# Editing an antibody Fv against a PadR family regulator

The target is a PadR family transcriptional regulator from Actinomycetota, possibly a single domain of it: MSRASVVLAALSGDPTSTSDLYDRVGYGTLVRVGLVAYEAFRAELVSLSDAGLAEGETPDDGPTMWRLREAPASSDDA

The starting Fv has heavy (HC) and light (LC) variable domains: VH: QVQLVQSGAEVKKPGASVKVSCKASGYIFTRGYSHWVRQAPGQGLEWMGRIVTNNGNTKYAPRLQDRVTMTRDTSTSTVYMELSSLRSEDTAVYYCARGYSSLTPMKYWGQGTTVTVSS VL: DVVMTQSPLSLPVTLGQPASISCKSSQSVLEGEGIAKLNWFQQRPGQSPRRLIYEASLRSSGVPDRFSGSGSGTDFTLKISRVEAEDVGVYYCMQNLRFPYTFGQGTRLEIK

This is the structural model for those sequences.
Amino acid sequence: MSRASVVLAALSGDPTSTSDLYDRVGYGTLVRVGLVAYEAFRAELVSLSDAGLAEGETPDDGPTMWRLREAPASSDDA
Amino acid sequence: QVQLVQSGAEVKKPGASVKVSCKASGYIFTRGYSHWVRQAPGQGLEWMGRIVTNNGNTKYAPRLQDRVTMTRDTSTSTVYMELSSLRSEDTAVYYCARGYSSLTPMKYWGQGTTVTVSS
Amino acid sequence: DVVMTQSPLSLPVTLGQPASISCKSSQSVLEGEGIAKLNWFQQRPGQSPRRLIYEASLRSSGVPDRFSGSGSGTDFTLKISRVEAEDVGVYYCMQNLRFPYTFGQGTRLEIK
């Protein structure tokens, strides 16, 4: 299971903080994919946002909130 | 694979306007932020503004605010930058640049469009 | 406007040697809780700019690990651990905390 897939699975359309996502993934899973370091976990979220799979918004007074972006338009029937 | 392809070089006289286009492919056009950045000959980079391609909301550099307009056409996946009342100081290469996230700006860049304003 | 000041403006380097470029901002570019809104771009001769680093220290996809960024607040550094011929170009820092976004003046890296 990749680091990206683990973090994506924790995201939803509901804006959620980095710390809440970290807790949602859980320690055992974080160890398994090498994301126990909080900074590494956040860097994965930023990377997903850069790829267009997640969105992070930081309100004026609060932590960055993350949400899953809608999947791209369905590919042609395979 | 994302491509940003800009319109061709322009030669303009002072006082005219120029409209540069930037067509996106391989990118979900309605997601993210398109920026325009210009570079005068031998000079550094100057941010001109950005447009949110979902809803068309814009933010412009205050120095250019009265002369710049950015628009988008979602049906053609194209953003436009129009600069009016051209002066010789506006001679530059104009770049479009895009990213999905405001946290990670300008991931992709167009090839640049040379605009020459000559008297 | 946030003024971004780079030094040096011209940086001749011997192939295989390290390079270091400084960028200082006139105001803090930290968003709350220590996230730096600081980016580095490379412009090779005759090419469009290319993003190297975002959030001061995070490498863009496809950027070699010989490039690293560091710093906080108002003082930032881009390092190239071993300069290669393809690294020739102009390097710009840019802040994206406050509009208008602003670039440093650029640092021209050349092989001597």
């Amino acid at each position: 299971m990749s680091r990206a897939s683990v973090v994506l699975a924790a995201l939803s359309g509901d804006p959620t903080s980095t710390s809440d996502l970290y807790d949602r993934v859980g320690y055992g899973t974080l160890v398994r994919v090498g994301l126990v370091a909080y900074e590494a976990f956040r860097a994965e979220l930023v990377s997903l946002s850069d790829a267009g799979l997640a969105e992070g918004e930081t309100p004026d007074d609060g932590p960055t909130m993350w949400r899953l972006r809608e999947a791209p338009a369905s590919s042609d029937d395979a | 694979q994302v491509q940003l392809v800009q319109s061709g070089a322009e030669v303009k006289k002072p006082g005219a306007s120029v409209k540069v286009s930037c067509k996106a492919s391989g990118y979900i056009f309605t997601r993210g932020y398109s920026h325009w950045v210009r570079q005068a000959p031998g000079q550094g980079l100057e941010w001109m503004g950005r447009i949110v391609t979902n809803n068309g909301n814009t933010k412009y550099a205050p120095r250019l605010q009265d002369r710049v307009t950015m628009t988008r056409d979602t049906s053609t996946s194209t953003v436009y930058m129009e600069l009016s009342s051209l002066r010789s100081e506006d001679t530059a290469v104009y770049y479009c640049a895009r990213g999905y996230s405001s946290l990670t700006p300008m991931k992709y860049w167009g090839q640049g469009t040379t605009v020459t304003v000559s008297s | 406007d946030v003024v971004m000041t780079q030094s040096p403006l011209s940086l001749p380097v011997t192939l295989g040697q390290p390079a270091s470029i400084s960028c200082k901002s006139s105001q803090s570019v930290l968003e709350g809780e220590g996230i730096a809104k600081l980016n580095w771009f490379q412009q090779r001769p005759g090419q469009s700019p290319r993003r190297l680093i975002y959030e001061a220290s995070l490498r863009s996809s496809g950027v070699p690990d010989r490039f690293s960024g560091s710093g906080s607040g108002t003082d930032f550094t881009l390092k190239i651990s071993r300069v290669e011929a393809e690294d020739v170009g102009v390097y710009y820092c840019m802040q994206n905390l406050r509009f208008p976004y602003t670039f440093g003046q650029g640092t021209r890296l050349e092989i001597k």

Numbering runs sequentially along each chain. The target site spans a helical stretch (R42, A43, V46, S49, D50, A51), strands (G56, W66) and loops (G52, T58, R69, P72). The LC meets the R42 end of the helical stretch and T58. HC CDR-H3 covers the D50 end and the strands, while CDR-H1 lies by R69.

All structures and outcomes here are computed rather than measured. Each step makes one edit to the incumbent, the best design so far.

## Step 1: LC E to M at position 55

Q: Is this variant a poorer predicted binder than the incumbent?

A: Yes, a poorer one, so the incumbent stays. LC E55, in CDR-L2, forms a salt bridge with target R42 and rests against target V46. Methionine could suit valine but cannot pair with arginine's charge, which may explain the loss. The variant cannot be placed reliably on the target.

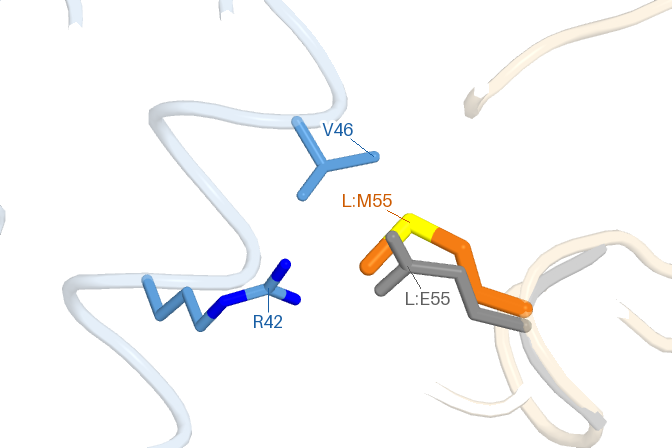
LC E to M at position 55, overlaid on the earlier pose, with the old side chain gray, the new one orange and target R42 and V46 blue. The close-ups each come from a single predicted structure, whose polar contacts are dashed; the discussion ignores those that don't recur across predictions.

## Step 2: HC Y to D at position 100

Q: Is predicted binding lower or higher after this edit?

A: Lower, and the edit is dropped. HC Y100, in CDR-H3, lies against target A51 and G52, and its backbone hydrogen-bonds to target R69. The variant has no dependable pose. Such small target residues plausibly offer a flat surface that a ring covers better than a short, charged group.

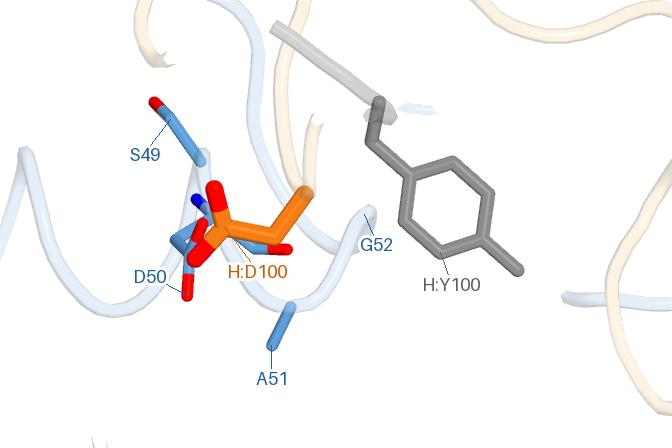
HC Y to D at position 100, overlaid on the earlier pose, with target S49, D50, A51 and G52.

## Step 3: LC E to D at position 55

Q: Should I prioritize this edit when choosing which binders to make?

A: There is no particular reason to; predicted binding is about the same, and the incumbent stays. The shorter aspartate only grazes target R42 and V46, and LC E31 loses its hydrogen bond to target T58. New contacts may compensate: LC E33 pairs with R42 and bonds to the target T64 backbone, while HC S101 bonds to target S49.

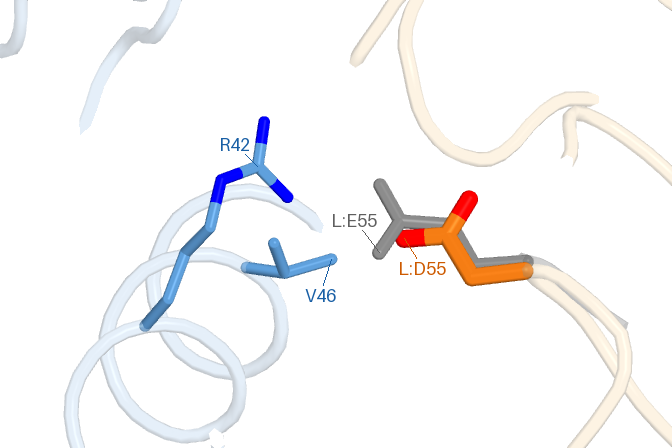
LC E to D at position 55, with target R42 and V46.

## Step 4: LC E to D at position 31

Q: May I ask whether this edit reduces the modelled hold on the target?

A: No, the modelled hold becomes far firmer, and this variant is the new incumbent. LC E31, in CDR-L1, touches and hydrogen-bonds to target T58, which D31 scarcely reaches. Nearby LC E33 now settles against target T64, hydrogen-bonding to its backbone and side chain. Shortening one residue seems to let its neighbour sit better.

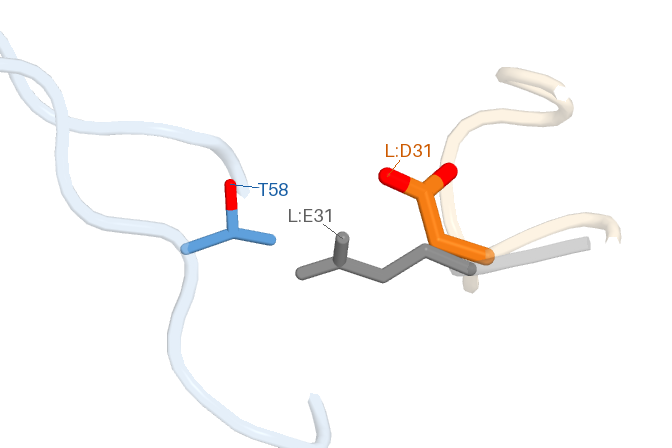
LC E to D at position 31, with target T58.

## Step 5: HC L to N at position 103

Q: Is this variant expected to bind more poorly than the incumbent?

A: Yes, far more poorly, so leucine stays. HC L103, in CDR-H3, nestles against target G56 and W66. Asparagine is similar in size but polar, and probably a poor partner for the tryptophan ring. No trustworthy pose emerges for it.

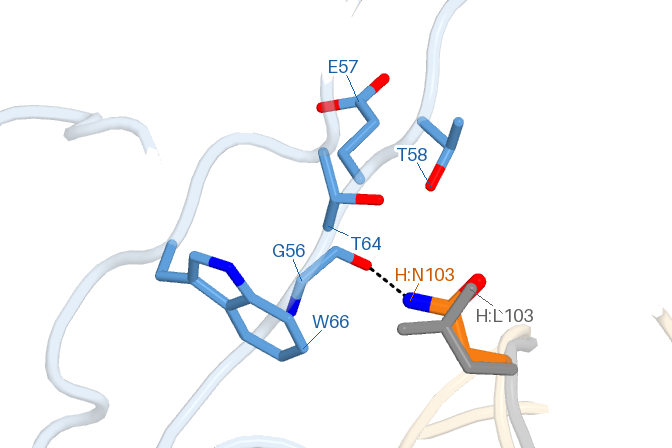
HC L to N at position 103, with target G56, E57, T58, T64 and W66.

## Step 6: LC E to D at position 55, alongside LC D31

Q: Is predicted binding lower or higher when this edit is made in the current incumbent?

A: Lower, so glutamate stays. Aspartate again gives up the salt bridge to target R42 and most contact with V46, and LC E33 again pairs with R42. Unlike in step 3, E33 already engages target T64 in the incumbent, so there may be less to gain in compensation. An edit's effect can depend on its background.

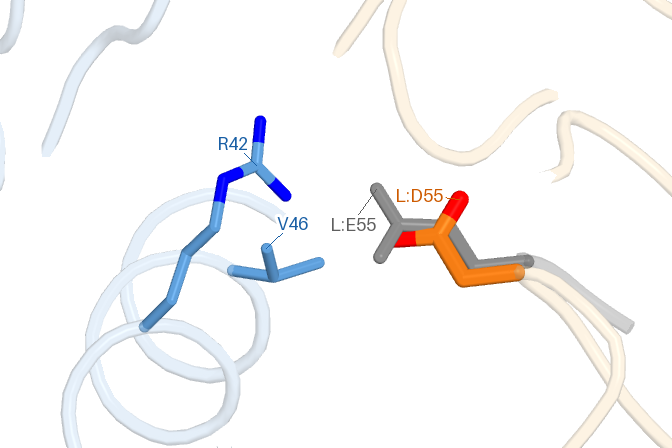
LC E to D at position 55, with target R42 and V46.

## Step 7: HC Y to R at position 100

Q: Does this edit deserve priority among binders to make?

A: No, deprioritize it; predicted binding falls sharply. The ring that covers target A51 and G52 is gone, and the variant's placement is uncertain. Arginine is large, so bulk alone appears unable to replace tyrosine.

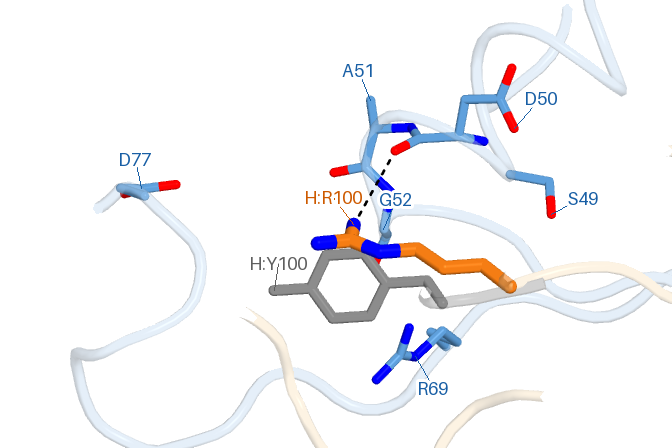
HC Y to R at position 100, with target residues including A51, G52 and R69.

## Step 8: LC E to W at position 55

Q: Does this edit loosen the binder's predicted hold?

A: Yes, the predicted hold is greatly reduced, and the edit is dropped. Tryptophan cannot form the salt bridge to target R42 and may crowd the space beside V46. Without a reliable pose, that crowding remains an inference.

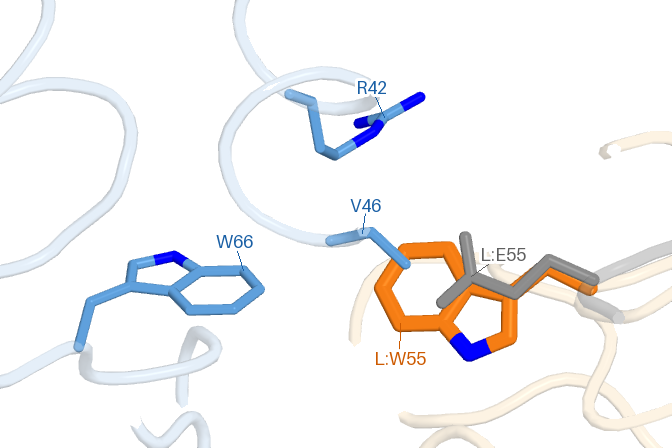
LC E to W at position 55, with target R42, V46 and W66.

## Step 9: LC E to Q at position 33

Q: Is the glutamine variant a poorer predicted binder than the incumbent?

A: Yes, poorer, so it is set aside. LC E33, in CDR-L1, lies against target P63 and T64 and hydrogen-bonds to the backbone and side chain of T64. Q33 instead touches target T58 and P63 and bonds to the G62 backbone. The amide swaps an accepting oxygen for a donor group, which probably matches T64 less well.

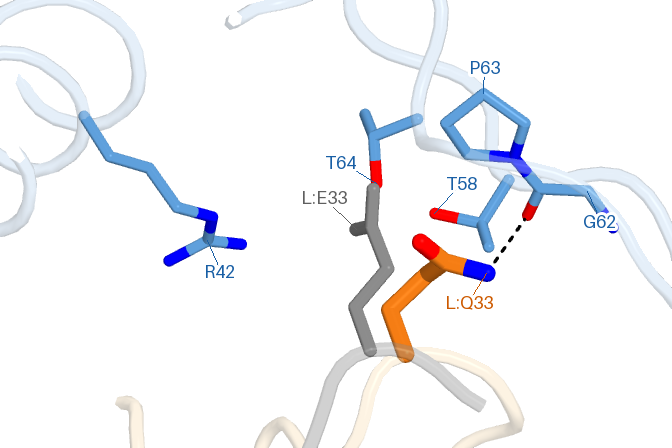
LC E to Q at position 33, with target R42, T58, G62, P63 and T64.

## Step 10: HC R to K at position 31

Q: Is computed binding lower or higher after this edit?

A: Higher, and the edit is carried forward. HC R31, in CDR-H1, hydrogen-bonds to the backbones of target G52 and E70 and presses against E70 and the like-charged R69. K31 trades these contacts for a hydrogen bond from its own backbone to R69. Lysine is still positive, but it may ease repulsion by keeping its charge farther from R69.

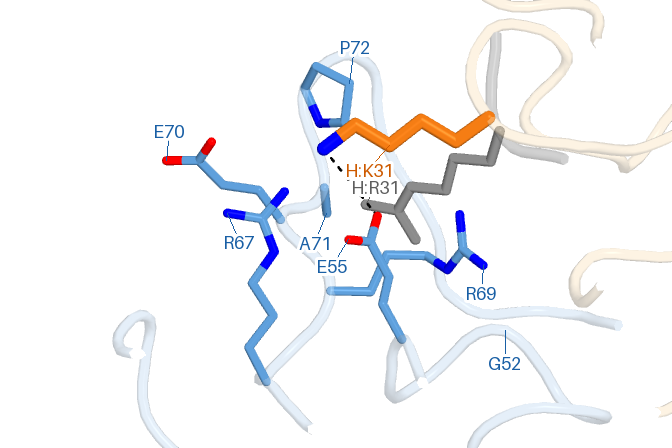
HC R to K at position 31, with target residues including G52, E55, R69 and E70.

## Step 11: LC I to E at position 35

Q: Should I prioritize this variant?

A: No; predicted binding falls, and the incumbent stays. LC I35, in CDR-L1, leans on target R42. Glutamate keeps that contact and adds a salt bridge, so the contacts alone do not explain the loss. Perhaps drawing a charge out of water costs more than the pairing returns, especially as LC E55 already partners R42.

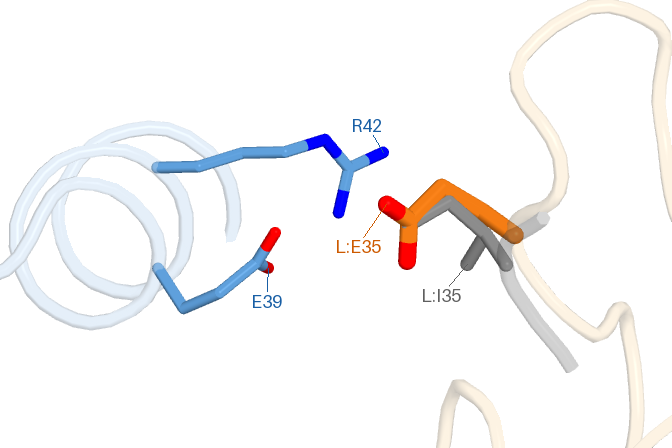
LC I to E at position 35, with target E39 and R42.

## Step 12: HC Y to I at position 108

Q: If you don't mind my asking, does this edit reduce the modelled hold?

A: Yes, the modelled hold is reduced, so tyrosine stays. Neither residue at this CDR-H3 position contacts the target consistently, but neighbouring HC K107 loses its hydrogen bond to the target D50 backbone. The tyrosine may help by supporting the loop's shape.

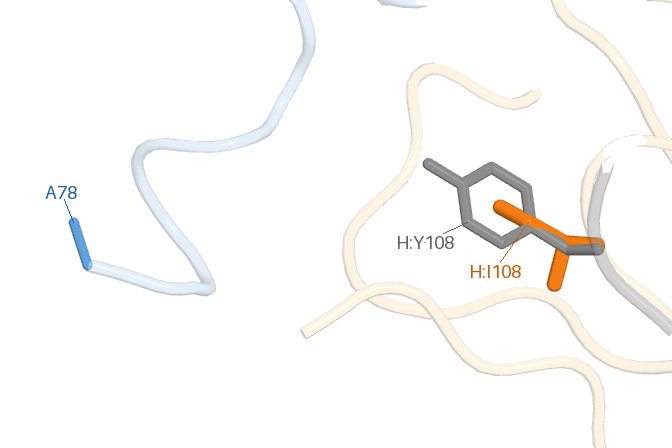
HC Y to I at position 108, with target A78.

## Step 13: HC Y to A at position 100

Q: Is the alanine variant predicted to be a poorer binder than the incumbent?

A: Yes, far poorer, and it is dropped. In this incumbent HC Y100 contacts target A51, G52 and R69, with a backbone hydrogen bond to R69. Alanine could in principle keep that bond, yet yields no convincing pose. Together with the aspartate and arginine results, this suggests that the tyrosine side chain itself matters.

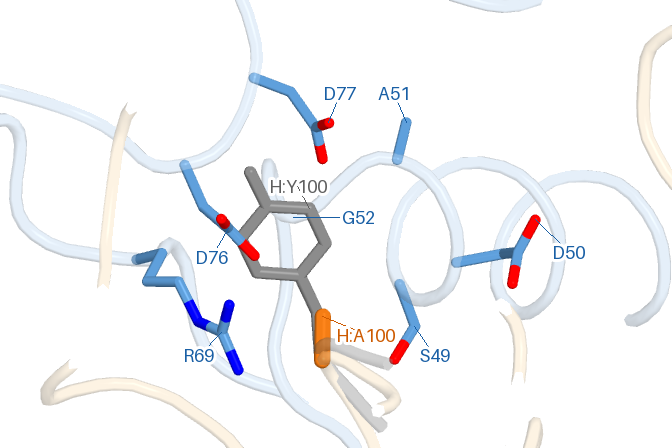
HC Y to A at position 100, with target residues including A51, G52 and R69.

## Step 14: LC I to N at position 35

Q: Is expected binding lower or higher with asparagine here?

A: Lower, so isoleucine stays. LC N35 still touches target R42 and adds a hydrogen bond to it, while LC L58 gains contact with target V46. These gains do not account for the decline. As with glutamate, a polar group may suit this spot less well than a nonpolar one.

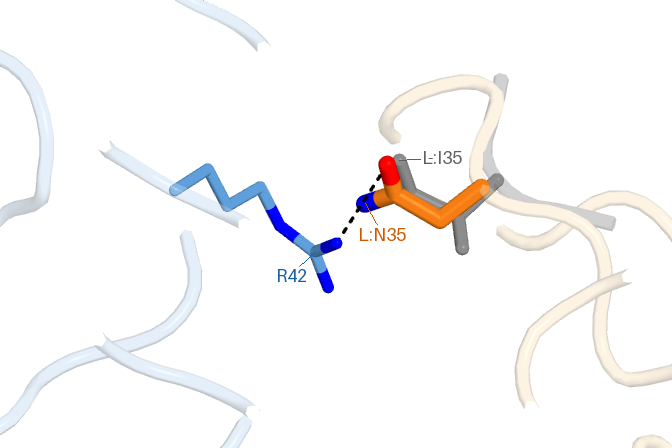
LC I to N at position 35, with target R42.

## Step 15: HC G to N at position 32

Q: Should I prioritize this edit when choosing what to make?

A: Yes; predicted binding rises, and the variant becomes the incumbent. HC G32, in CDR-H1, has no lasting target contact, and N32 only brushes target R69. However, HC F29 now rests against target P72, so the benefit may come from a shift in the loop.

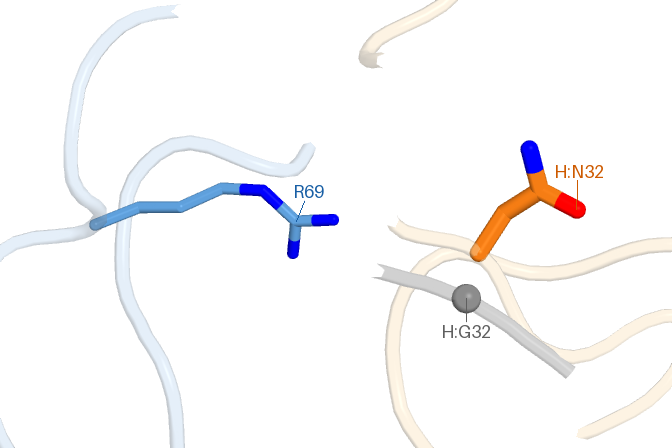
HC G to N at position 32, with target R69.

## The resulting design

The best design overall combines LC E to D at position 31, HC R to K at position 31 and HC G to N at position 32. It is predicted to bind far better than the start, with a confidently modelled interface.

Its sequence is: VH: QVQLVQSGAEVKKPGASVKVSCKASGYIFTKNYSHWVRQAPGQGLEWMGRIVTNNGNTKYAPRLQDRVTMTRDTSTSTVYMELSSLRSEDTAVYYCARGYSSLTPMKYWGQGTTVTVSS VL: DVVMTQSPLSLPVTLGQPASISCKSSQSVLDGEGIAKLNWFQQRPGQSPRRLIYEASLRSSGVPDRFSGSGSGTDFTLKISRVEAEDVGVYYCMQNLRFPYTFGQGTRLEIK

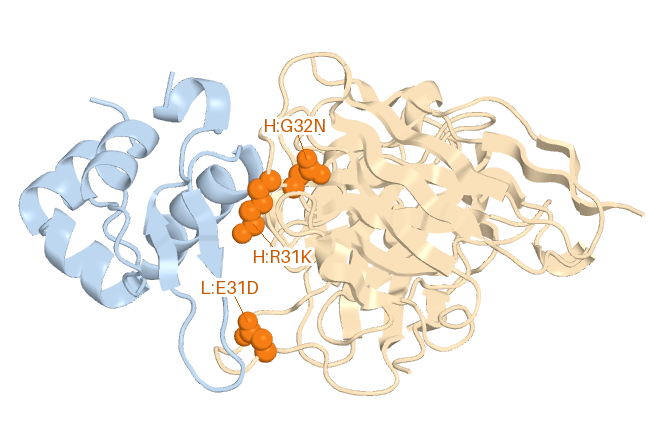
The final complex, with the target pale blue, the binder pale orange and side chains that differ from the start as orange spheres.

## What this target wants from a binder

In CDR-H3, the predictions favor aromatic HC Y100 over target A51 and G52, and nonpolar HC L103 against target G56 and W66. HC Y108 appears to help indirectly. Target D50 takes a hydrogen bond from HC T104 and salt bridges from HC K107 and LC R51, though no edit tests those positions.

Around target R42, they favor a full-length glutamate at LC 55 and nonpolar isoleucine at LC 35. By target T58 and T64, they favor the short LC D31 together with the carboxylate of LC E33. Near target R69, they favor HC N32 and HC K31, which in the final model forms a salt bridge with target E55.

They argue against replacing the HC Y100 ring with small or charged groups, making HC 103 or LC 35 polar, and removing the charge at LC 33 or LC 55. An added salt bridge or hydrogen bond does not guarantee better predicted binding, so judge each edit by what happens to its neighbours too.